The target was immunity protein Imm1 from Amycolatopsis, possibly a single domain of it: MIEAWYDGNASGATTVTTAADLDRVLDVVAAMDGPTLAELYTDGDPEKSWLEIGLHGERASLRYVGDDAPNGAHSKGGTFPLPEHGEVLYYFMNNPREYPHDAEIPADLARQAAHDFLTSGGQRPSGVNWTEQDGPL

The starting design was a 69-residue minibinder: PKKFDEMTPEEKVEAFSKELKQIVDKFASENKEVLKAALGISDKTIGIIKYPLFKAVVEIQTAIKKLLQ

The predicted pose of the binder on its target:
Amino acid sequence: MIEAWYDGNASGATTVTTAADLDRVLDVVAAMDGPTLAELYTDGDPEKSWLEIGLHGERASLRYVGDDAPNGAHSKGGTFPLPEHGEVLYYFMNNPREYPHDAEIPADLARQAAHDFLTSGGQRPSGVNWTEQDGPL
Amino acid sequence: PKKFDEMTPEEKVEAFSKELKQIVDKFASENKEVLKAALGISDKTIGIIKYPLFKAVVEIQTAIKKLLQ
């Protein structure tokens, strides 16, 4: 299961146990105005892993944090033209979060990766190209 | 934008909870590189610290809602 945090959940985390639960969360995030990010925590436990998923129309970005990527790994795109200004921004709790300028992948691919994250019990999704982890602890 | 005095008690509690979550996340995000350098910790460790704070915001929200009943 996942505990999902995003701007549309007013009372606390949303518990995600099924694929339908996950799609409901992702649909809310995708419907928000502008590039918006959700944080998905395996079993509600950041000691295990979490996946960040940012959605903006047909574009998305991912960041995975876990034992094999303690400083995070970002999705690596190749489908979209690189942005003119470098980094891309997604908003979480009304705060900007920066992703690498080449992070954006198709939203459909990112949503499939989120489902794979749920199904695997919090493993890094294999269907996505990842940027190598920056630096040691 | 709705003024605080124009909000229902429930709207006030949700606005307060949202602001606390924003403060917690902003502190973690803006100070991440400095905290990592100063404490020798990873982003994972910062998330381990941040997550209980989000849970605490929910507990505060729940407690305030009980007082409004």

The site consisted of a strand surface, carrying the target's Glu3, Trp5, Tyr41, Trp50, Arg63, Phe92 and Arg97, and the loops around it. The binder's first helix lay along target residues 92–97. Its second helix ran from the target's Pro70 across to Trp5 and the loop at residues 7–13. All structures and binding effects described here were model predictions, and experiments might show something different.

## Trial 1: positions 22 and 32

Gln22Glu and Lys32Ala, both in the first helix, gave a predicted gain over the starting design. Glu22 kept the glutamine's packing on the target's Met93 and its backbone hydrogen bond to Asn95, and also reached Asn94. Lys32 had stood near the target's Arg63, whereas alanine made no steady contact. Relief of that like-charge repulsion may have helped, although the effects were not separated. This variant became the incumbent, the best design so far.

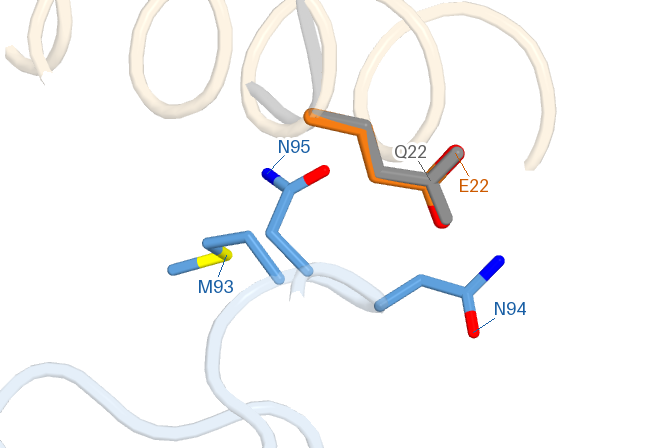
Gln22Glu beside the target's Met93, Asn94 and Asn95, with the old side chain gray, the new one orange and target residues blue. Throughout, dashed lines are the polar contacts of just the one model drawn; some don't hold up in repeat predictions, and the text doesn't count them.

## Trial 2: positions 22 and 36

Glu22Asp with Lys36Glu, again in the first helix, produced a large predicted loss. The shorter Asp22 hydrogen-bonded to the target's Asn94 but no longer packed against it or Met93. Glu36 only grazed the target's Pro136, on which the lysine had rested. Either change could have been responsible, and neither was kept.

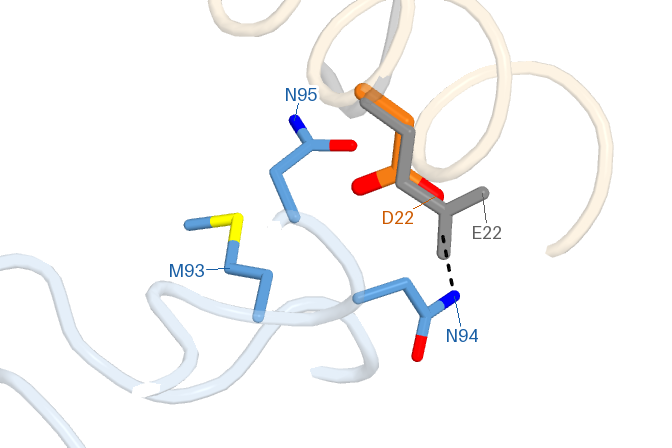
Glu22Asp near the target's Met93, Asn94 and Asn95.

## Trial 3: positions 18, 58 and 62

The modelled interaction got stronger with Lys18Gly in the first helix and Val58Asn and Thr62Ile in the second. Lys18 had scarcely met the target, but glycine formed a backbone-to-backbone hydrogen bond with its Gly8. Asn58 kept the valine's contact with the target's Trp5 and added Ser11 and Gly12, while Ile62 reached Ser11 where threonine had found no steady partner. The binder's Glu14 and Lys21 also engaged this loop, suggesting a closer fit overall. All three substitutions entered the incumbent.

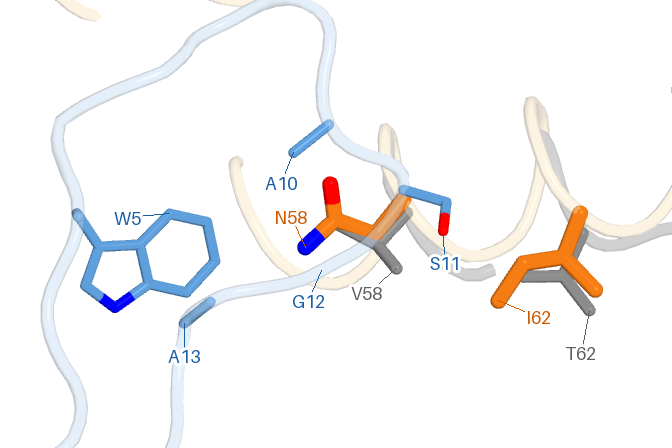
Val58Asn and Thr62Ile beside the target's Trp5 and residues Ala10 to Ala13.

## Trial 4: positions 16, 29 and 42

With Phe16Leu and Ser29His in the first helix and Ser42Thr in the connecting loop, the design was expected to be a weaker binder. Position 16 stayed off the interface. His29 packed against and hydrogen-bonded to the target's Arg97, which serine had not engaged, and Thr42 added the target's Asn71 to an existing contact with Pro70. However, the binder's Asp43 lost a hydrogen bond to the target's Gln133, and its Lys44 left Val65. The incumbent stood.

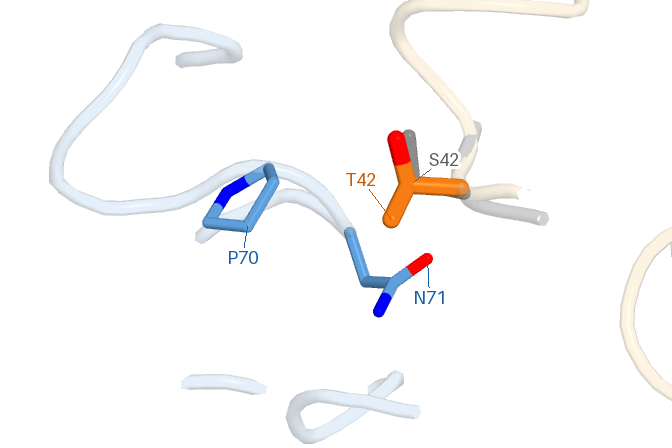
Ser42Thr next to the target's Pro70 and Asn71.

## Trial 5: positions 33, 36 and 41

Glu33Ile and Lys36Tyr in the first helix, together with Ile41Val in the loop, were expected to hurt. Tyr36 packed on the target's Pro136, which lysine by then only brushed, but Ile33 largely gave up the glutamate's contact with the target's Leu137. Val41 lost a faint contact with the target's Asn71. The binder's Lys44 also shifted from the target's Val65 and Pro70 toward Trp50, perhaps reflecting a poorer seat for this end. The set was discarded.

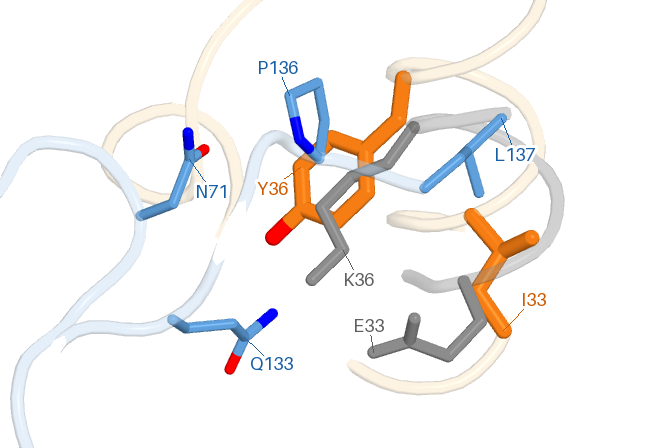
Lys36Tyr and Glu33Ile near the target's Asn71, Gln133, Pro136 and Leu137.

## Trial 6: positions 22 and 42

Glu22Val in the first helix and Ser42Gln in the loop made the design far inferior by the score. Val22 still touched the target's Met93 but lost Asn94 and the backbone hydrogen bond to Asn95. Gln42 extended the serine's contact from the target's Pro70 to Asn71. A short, branched residue may have suited the polar edge facing position 22 poorly, though it was not tested alone. Both were dropped.

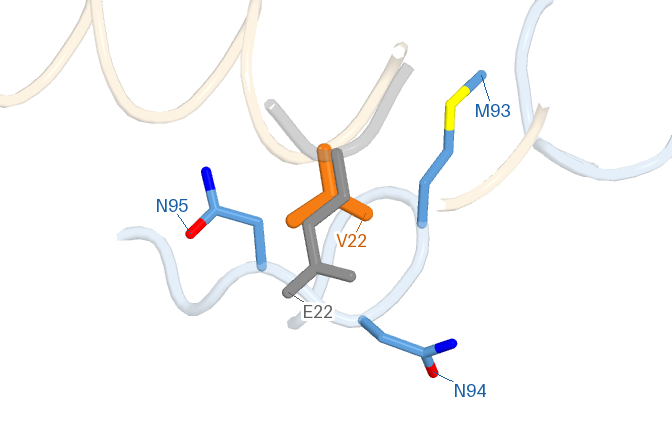
Glu22Val against the target's Met93, Asn94 and Asn95.

## Trial 7: positions 36 and 47

Lys36Arg in the first helix and Gly47Ala in the second brought a steep predicted loss. Both turned glancing contacts into packing, Arg36 on the target's Asn71 and Ala47 on its Trp50, while the binder's Asp43 lost its bond to the target's Gln133. The contacts did not clearly explain so large an effect. Possibly glycine allowed a close approach that even a methyl group obstructed. The incumbent was retained.

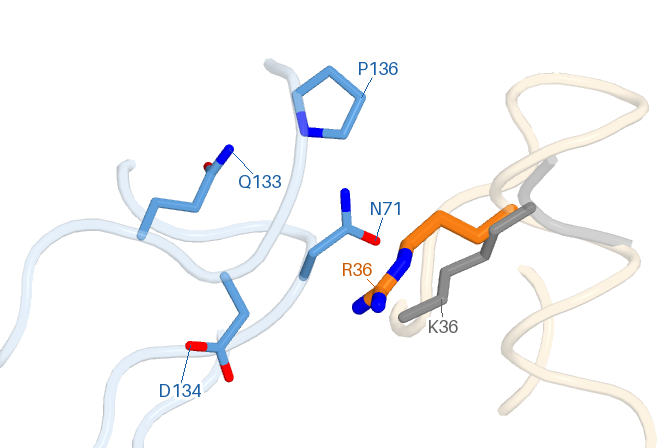
Lys36Arg near the target's Asn71, Gln133, Asp134 and Pro136.

## Trial 8: positions 28, 29 and 42

Ala28Leu and Ser29His in the first helix, with Ser42Thr in the loop, were superior by the score. His29 again met the target's Arg97, and Thr42 its Pro70 and Asn71. Position 28 had no steady target contact before or after, and the binder's Glu22 lost its packing on the target's Met93 and Asn94.

Trial 4 had paired the same histidine and threonine with Phe16Leu and fared worse, so the difference lay at position 16 or 28. Leu28 may have supported the binder's own helices, but the interface did not reveal a cause. This variant became the incumbent.

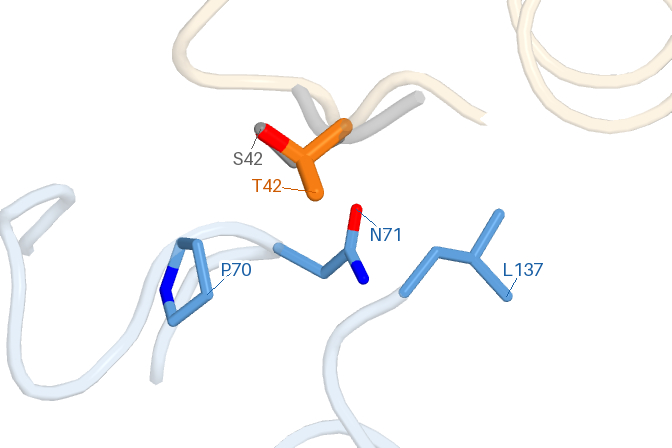
Ser42Thr with the target's Pro70, Asn71 and Leu137.

## Trial 9: positions 42, 47 and 51

The modelled interaction became much weaker with Thr42Tyr in the loop and Gly47Tyr and Tyr51Phe in the second helix. Tyr47 made new contacts with the target's Tyr41, Trp50, Glu52 and Arg63, but Tyr42 left Pro70 and Asn71, and the binder's Asp43 lost its backbone bond to Pro70. Phe51 preserved the ring packing but, lacking a hydroxyl, lost hydrogen bonds to the target's Glu3 and Gly44 backbone. As in trial 7, bulk at position 47 may have disturbed the fit. None was adopted.

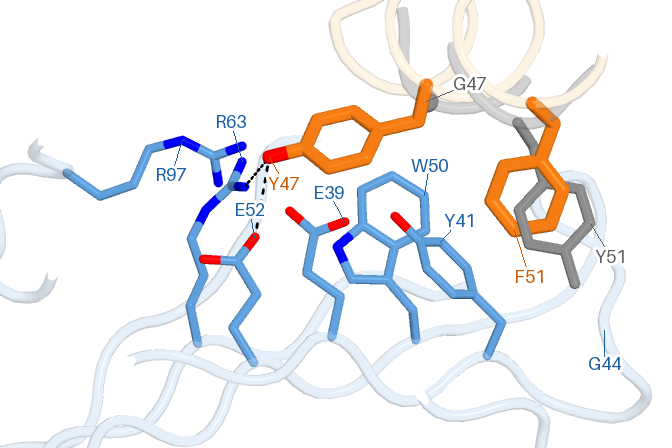
Tyr51Phe and Gly47Tyr among target residues including Tyr41, Gly44, Trp50, Glu52 and Arg63.

## Trial 10: positions 25, 43 and 61

Asp25Glu in the first helix, with Asp43Asn and Gln61Thr in the second, was expected to hurt badly. Glu25 kept the salt bridge to the target's Arg97 but lost the hydrogen bond to Asn95. Neutral Asn43 gave up the salt bridge to the target's Arg63 and the backbone bond to Pro70. The shorter Thr61 no longer bonded to the backbone of the target's Asn9 and Ala10. With polar contacts lost at every position, blame could not be assigned. The incumbent remained.

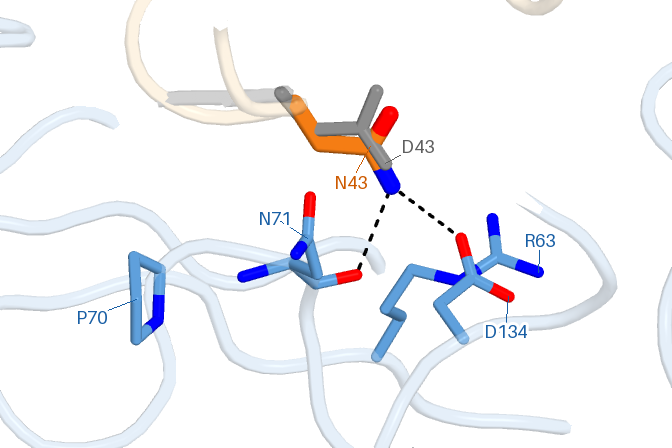
Asp43Asn beside the target's Arg63, Pro70, Asn71 and Asp134.

## Trial 11: positions 5, 16 and 59

Asp5Glu in the binder's opening loop, Phe16Leu in the first helix and Glu59Lys in the second left predicted binding about the same. None of these positions contacted the target steadily with either side chain, which probably explained the tolerance. They were not carried forward.

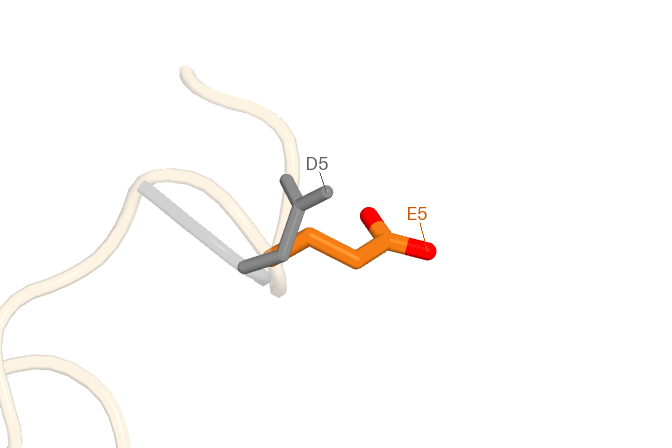
Asp5Glu, with no target residue close enough to be drawn.

## Trial 12: positions 16 and 59

Phe16Leu and Glu59Lys alone were also level with the incumbent by the score, and were not kept. Both remained off the interface. Comparison with trial 11 indicated that Asp5Glu had mattered little. The apparent tolerance of Leu16 also pointed, indirectly, to Leu28 as the useful difference between trials 4 and 8.

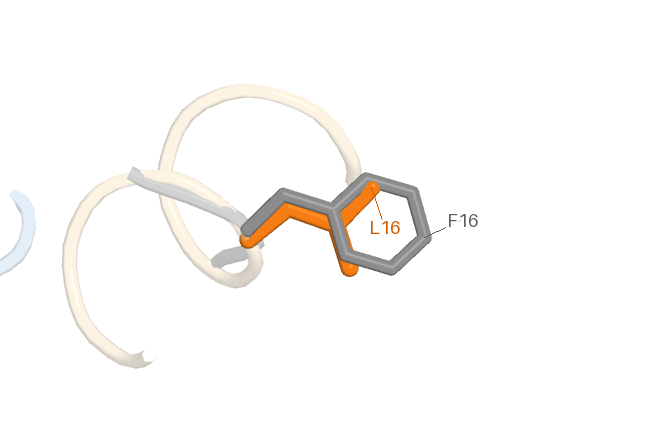
Phe16Leu, with no target residue within drawing range.

## Trial 13: positions 22, 36 and 61

Glu22Phe and Lys36Glu in the first helix and Gln61Lys in the second yielded a design expected to be a much weaker binder. Phe22 packed on the target's Asn94 and Asn95 but lost the backbone hydrogen bond to the latter. Glu36 traded a faint contact with the target's Asn71 for packing on Pro136. Lys61 reproduced the glutamine's contacts with target residues 9–11, although the binder's Ile62 left Ser11. Glu36 had also featured in trial 2, but neither trial isolated it. The incumbent was unchanged.

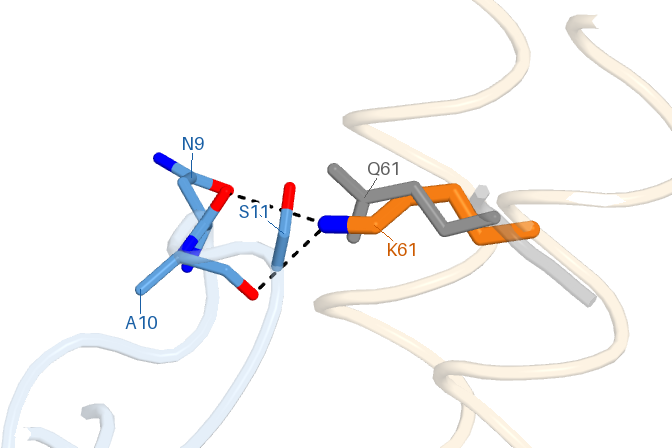
Gln61Lys beside the target's Asn9, Ala10 and Ser11.

## Trial 14: positions 14, 41 and 58

A predicted loss followed Glu14His in the first helix, Ile41Val in the loop and Asn58Ser in the second helix. His14 replaced packing on the target's Asn9 with a hydrogen bond to its backbone, and Val41 stayed peripheral. Ser58 bonded to the backbone of the target's Ser11 but no longer covered Trp5. The binder's Gln61 also lost its bonds to that loop, so the new hydrogen bonds apparently did not compensate for the old fit. The variant was set aside.

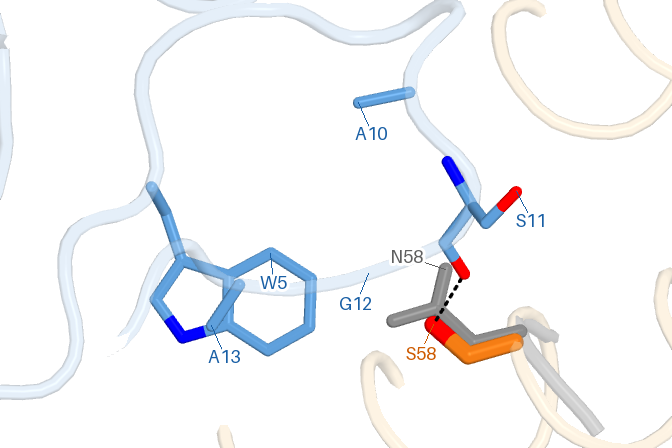
Asn58Ser near the target's Trp5 and residues Ala10 to Ala13.

## Trial 15: positions 44, 51 and 54

Lys44His, Tyr51Lys and Phe54Leu, all in the second helix, caused a large predicted loss. The variant could not be placed reliably on the target, so its contacts were unknown. In the incumbent, Lys44 had formed a salt bridge with the target's Asp67, Tyr51 had lain against Trp5, Tyr41 and Pro46, and Phe54 against Trp5, Phe92 and Met93. Removing both rings and the charge pair plausibly dismantled the centre of the interface. The incumbent held.

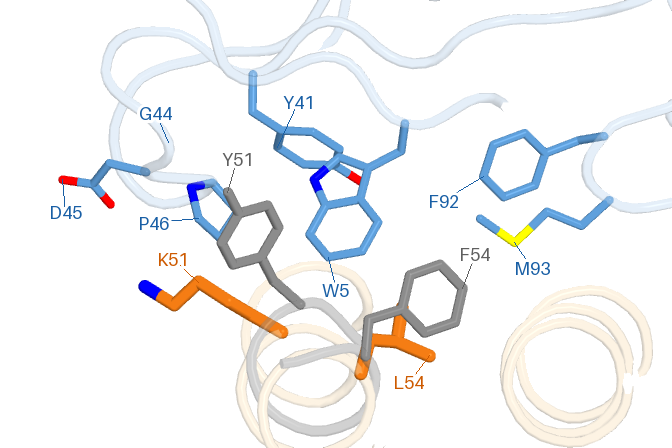
Tyr51Lys and Phe54Leu, laid onto the earlier design's pose, near target residues including Trp5, Tyr41, Pro46, Phe92 and Met93.

## Trial 16: positions 17 and 46

Ser17Ala in the first helix and Ile46Val in the second proved inferior by the score. Position 17 only skimmed the target's Gly8 with either residue, and position 46 made no steady contact. The binder's Gln61 lost its bond to the target's Ala10 backbone, but the contacts otherwise offered little explanation. Neither substitution was retained.

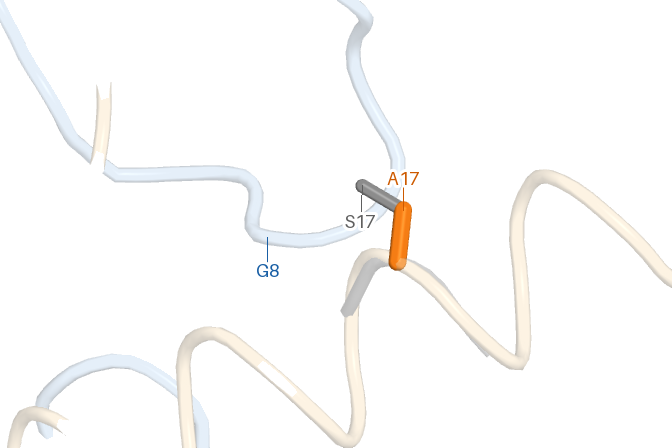
Ser17Ala next to the target's Gly8.

## Trial 17: positions 18, 21 and 55

Gly18Ser and Lys21Trp in the first helix, plus Lys55Val in the second, sharply weakened the modelled interaction. Ser18, like glycine by this stage, made only marginal contact. Trp21 packed on the target's Trp5, Gly12 and Met93 but lost the lysine's hydrogen bonds to the Gly8 and Ala10 backbone. Val55 kept the target's Trp5 while forfeiting the salt bridge to Glu3, and the binder's Asn58 lost its packing. Hydrophobic contact seemed a poor exchange for these polar links. The incumbent stayed.

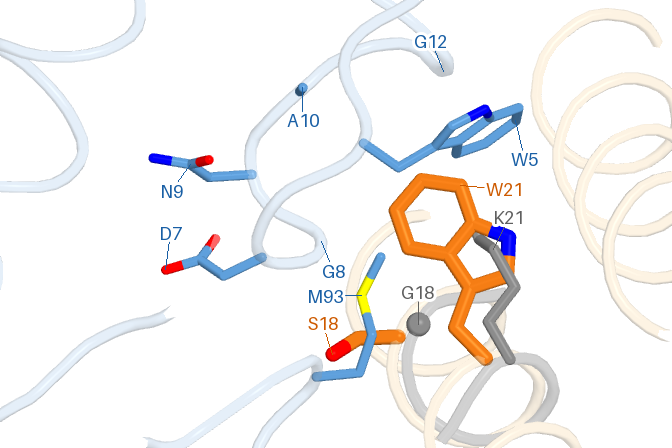
Lys21Trp and Gly18Ser among the target's Trp5, Asp7 to Ala10, Gly12 and Met93.

## Trial 18: positions 14, 18 and 43

With Glu14Asp and Gly18Met in the first helix and Asp43Gln in the second, the design was expected to be a far weaker binder. Asp14 drew back from the target's Asn9, while Met18 filled space against Gly8, Met93 and Asn94. Gln43 kept its backbone bonds and packed more widely, but lost the salt bridge to the target's Arg63. Together with trial 10, this suggested a need for negative charge at position 43. The substitutions were rejected.

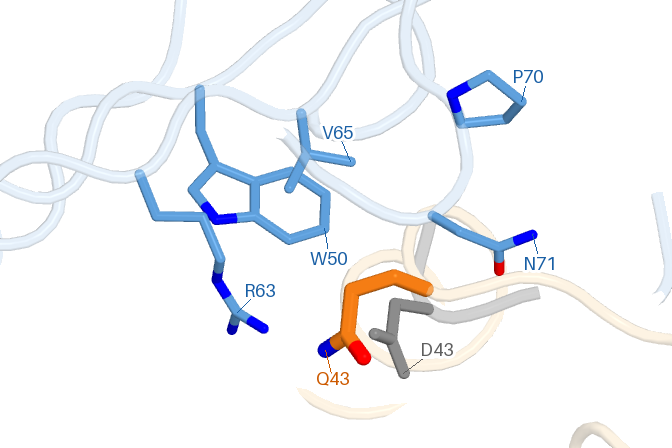
Asp43Gln among the target's Trp50, Arg63, Val65, Pro70 and Asn71.

## Trial 19: positions 26 and 44

Lys26Met in the first helix and Lys44Leu in the second were expected to hurt. Position 26 remained at the fringe of the target's Asn95. Leu44 preserved much of the packing and the backbone bond to the target's Pro70, and added Trp50, but lost the Asp67 salt bridge and the hydrogen bond to the Glu47 backbone. Leucine could apparently mimic the lysine's hydrocarbon stem but not its charged tip. Neither change was kept.

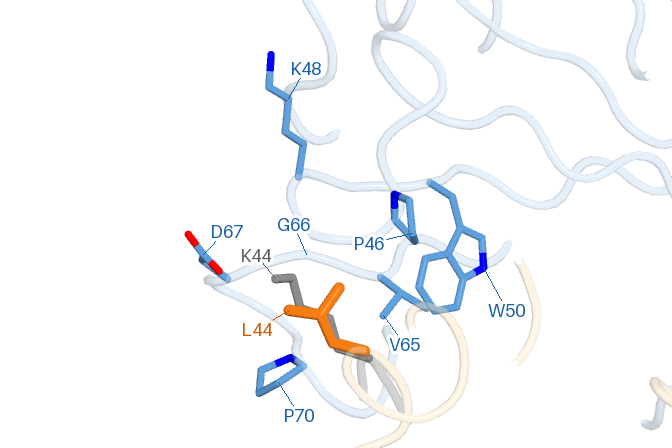
Lys44Leu among target residues including Trp50, Val65, Gly66, Asp67 and Pro70.

## The resulting design

The best design overall was the incumbent from trial 8: PKKFDEMTPEEKVEAFSGELKEIVDKFLHENAEVLKAALGITDKTIGIIKYPLFKAVNEIQIAIKKLLQ

It carried Lys18Gly, Gln22Glu, Ala28Leu, Ser29His, Lys32Ala, Ser42Thr, Val58Asn and Thr62Ile. It was far superior to the starting design by the score, and its interface was predicted with confidence.

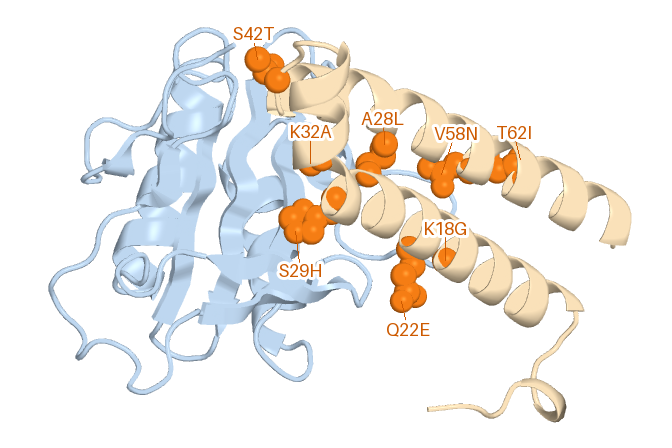
The final complex, with the target pale blue, the binder pale orange and side chains that differ from the start as orange spheres.

## What the target asked of a binder

The predictions favored an aromatic centre held by polar contacts, although substitutions came in groups and individual preferences remained inferences. The binder's Tyr51 and Phe54 covered the target's Trp5 and its neighbours, with the tyrosine also hydrogen-bonding to Glu3. Around them, acids at binder positions 25 and 43 paired with the target's Arg97 and Arg63, and lysines at 44, 50 and 55 with its Asp67, Glu39 and Glu3.

At the target's loop of residues 7–13, the favored design offered long hydrogen-bond donors at binder positions 21 and 61, packing from Asn58 and Ile62, and glycine at 18. Glu22 and His29 lined target residues 95–97, Thr42 rested on the target's Pro70 and Asn71, and Leu28 may have helped indirectly.

The predictions disfavored variants that enlarged the binder's Gly18 or Gly47, neutralized Asp43, replaced Glu22 or Lys36, stripped the central rings, or traded charged and hydrogen-bonding groups for hydrophobic bulk. Removing a positive charge near the target's Arg63 accompanied a predicted gain, whereas extra packing often failed to bring one.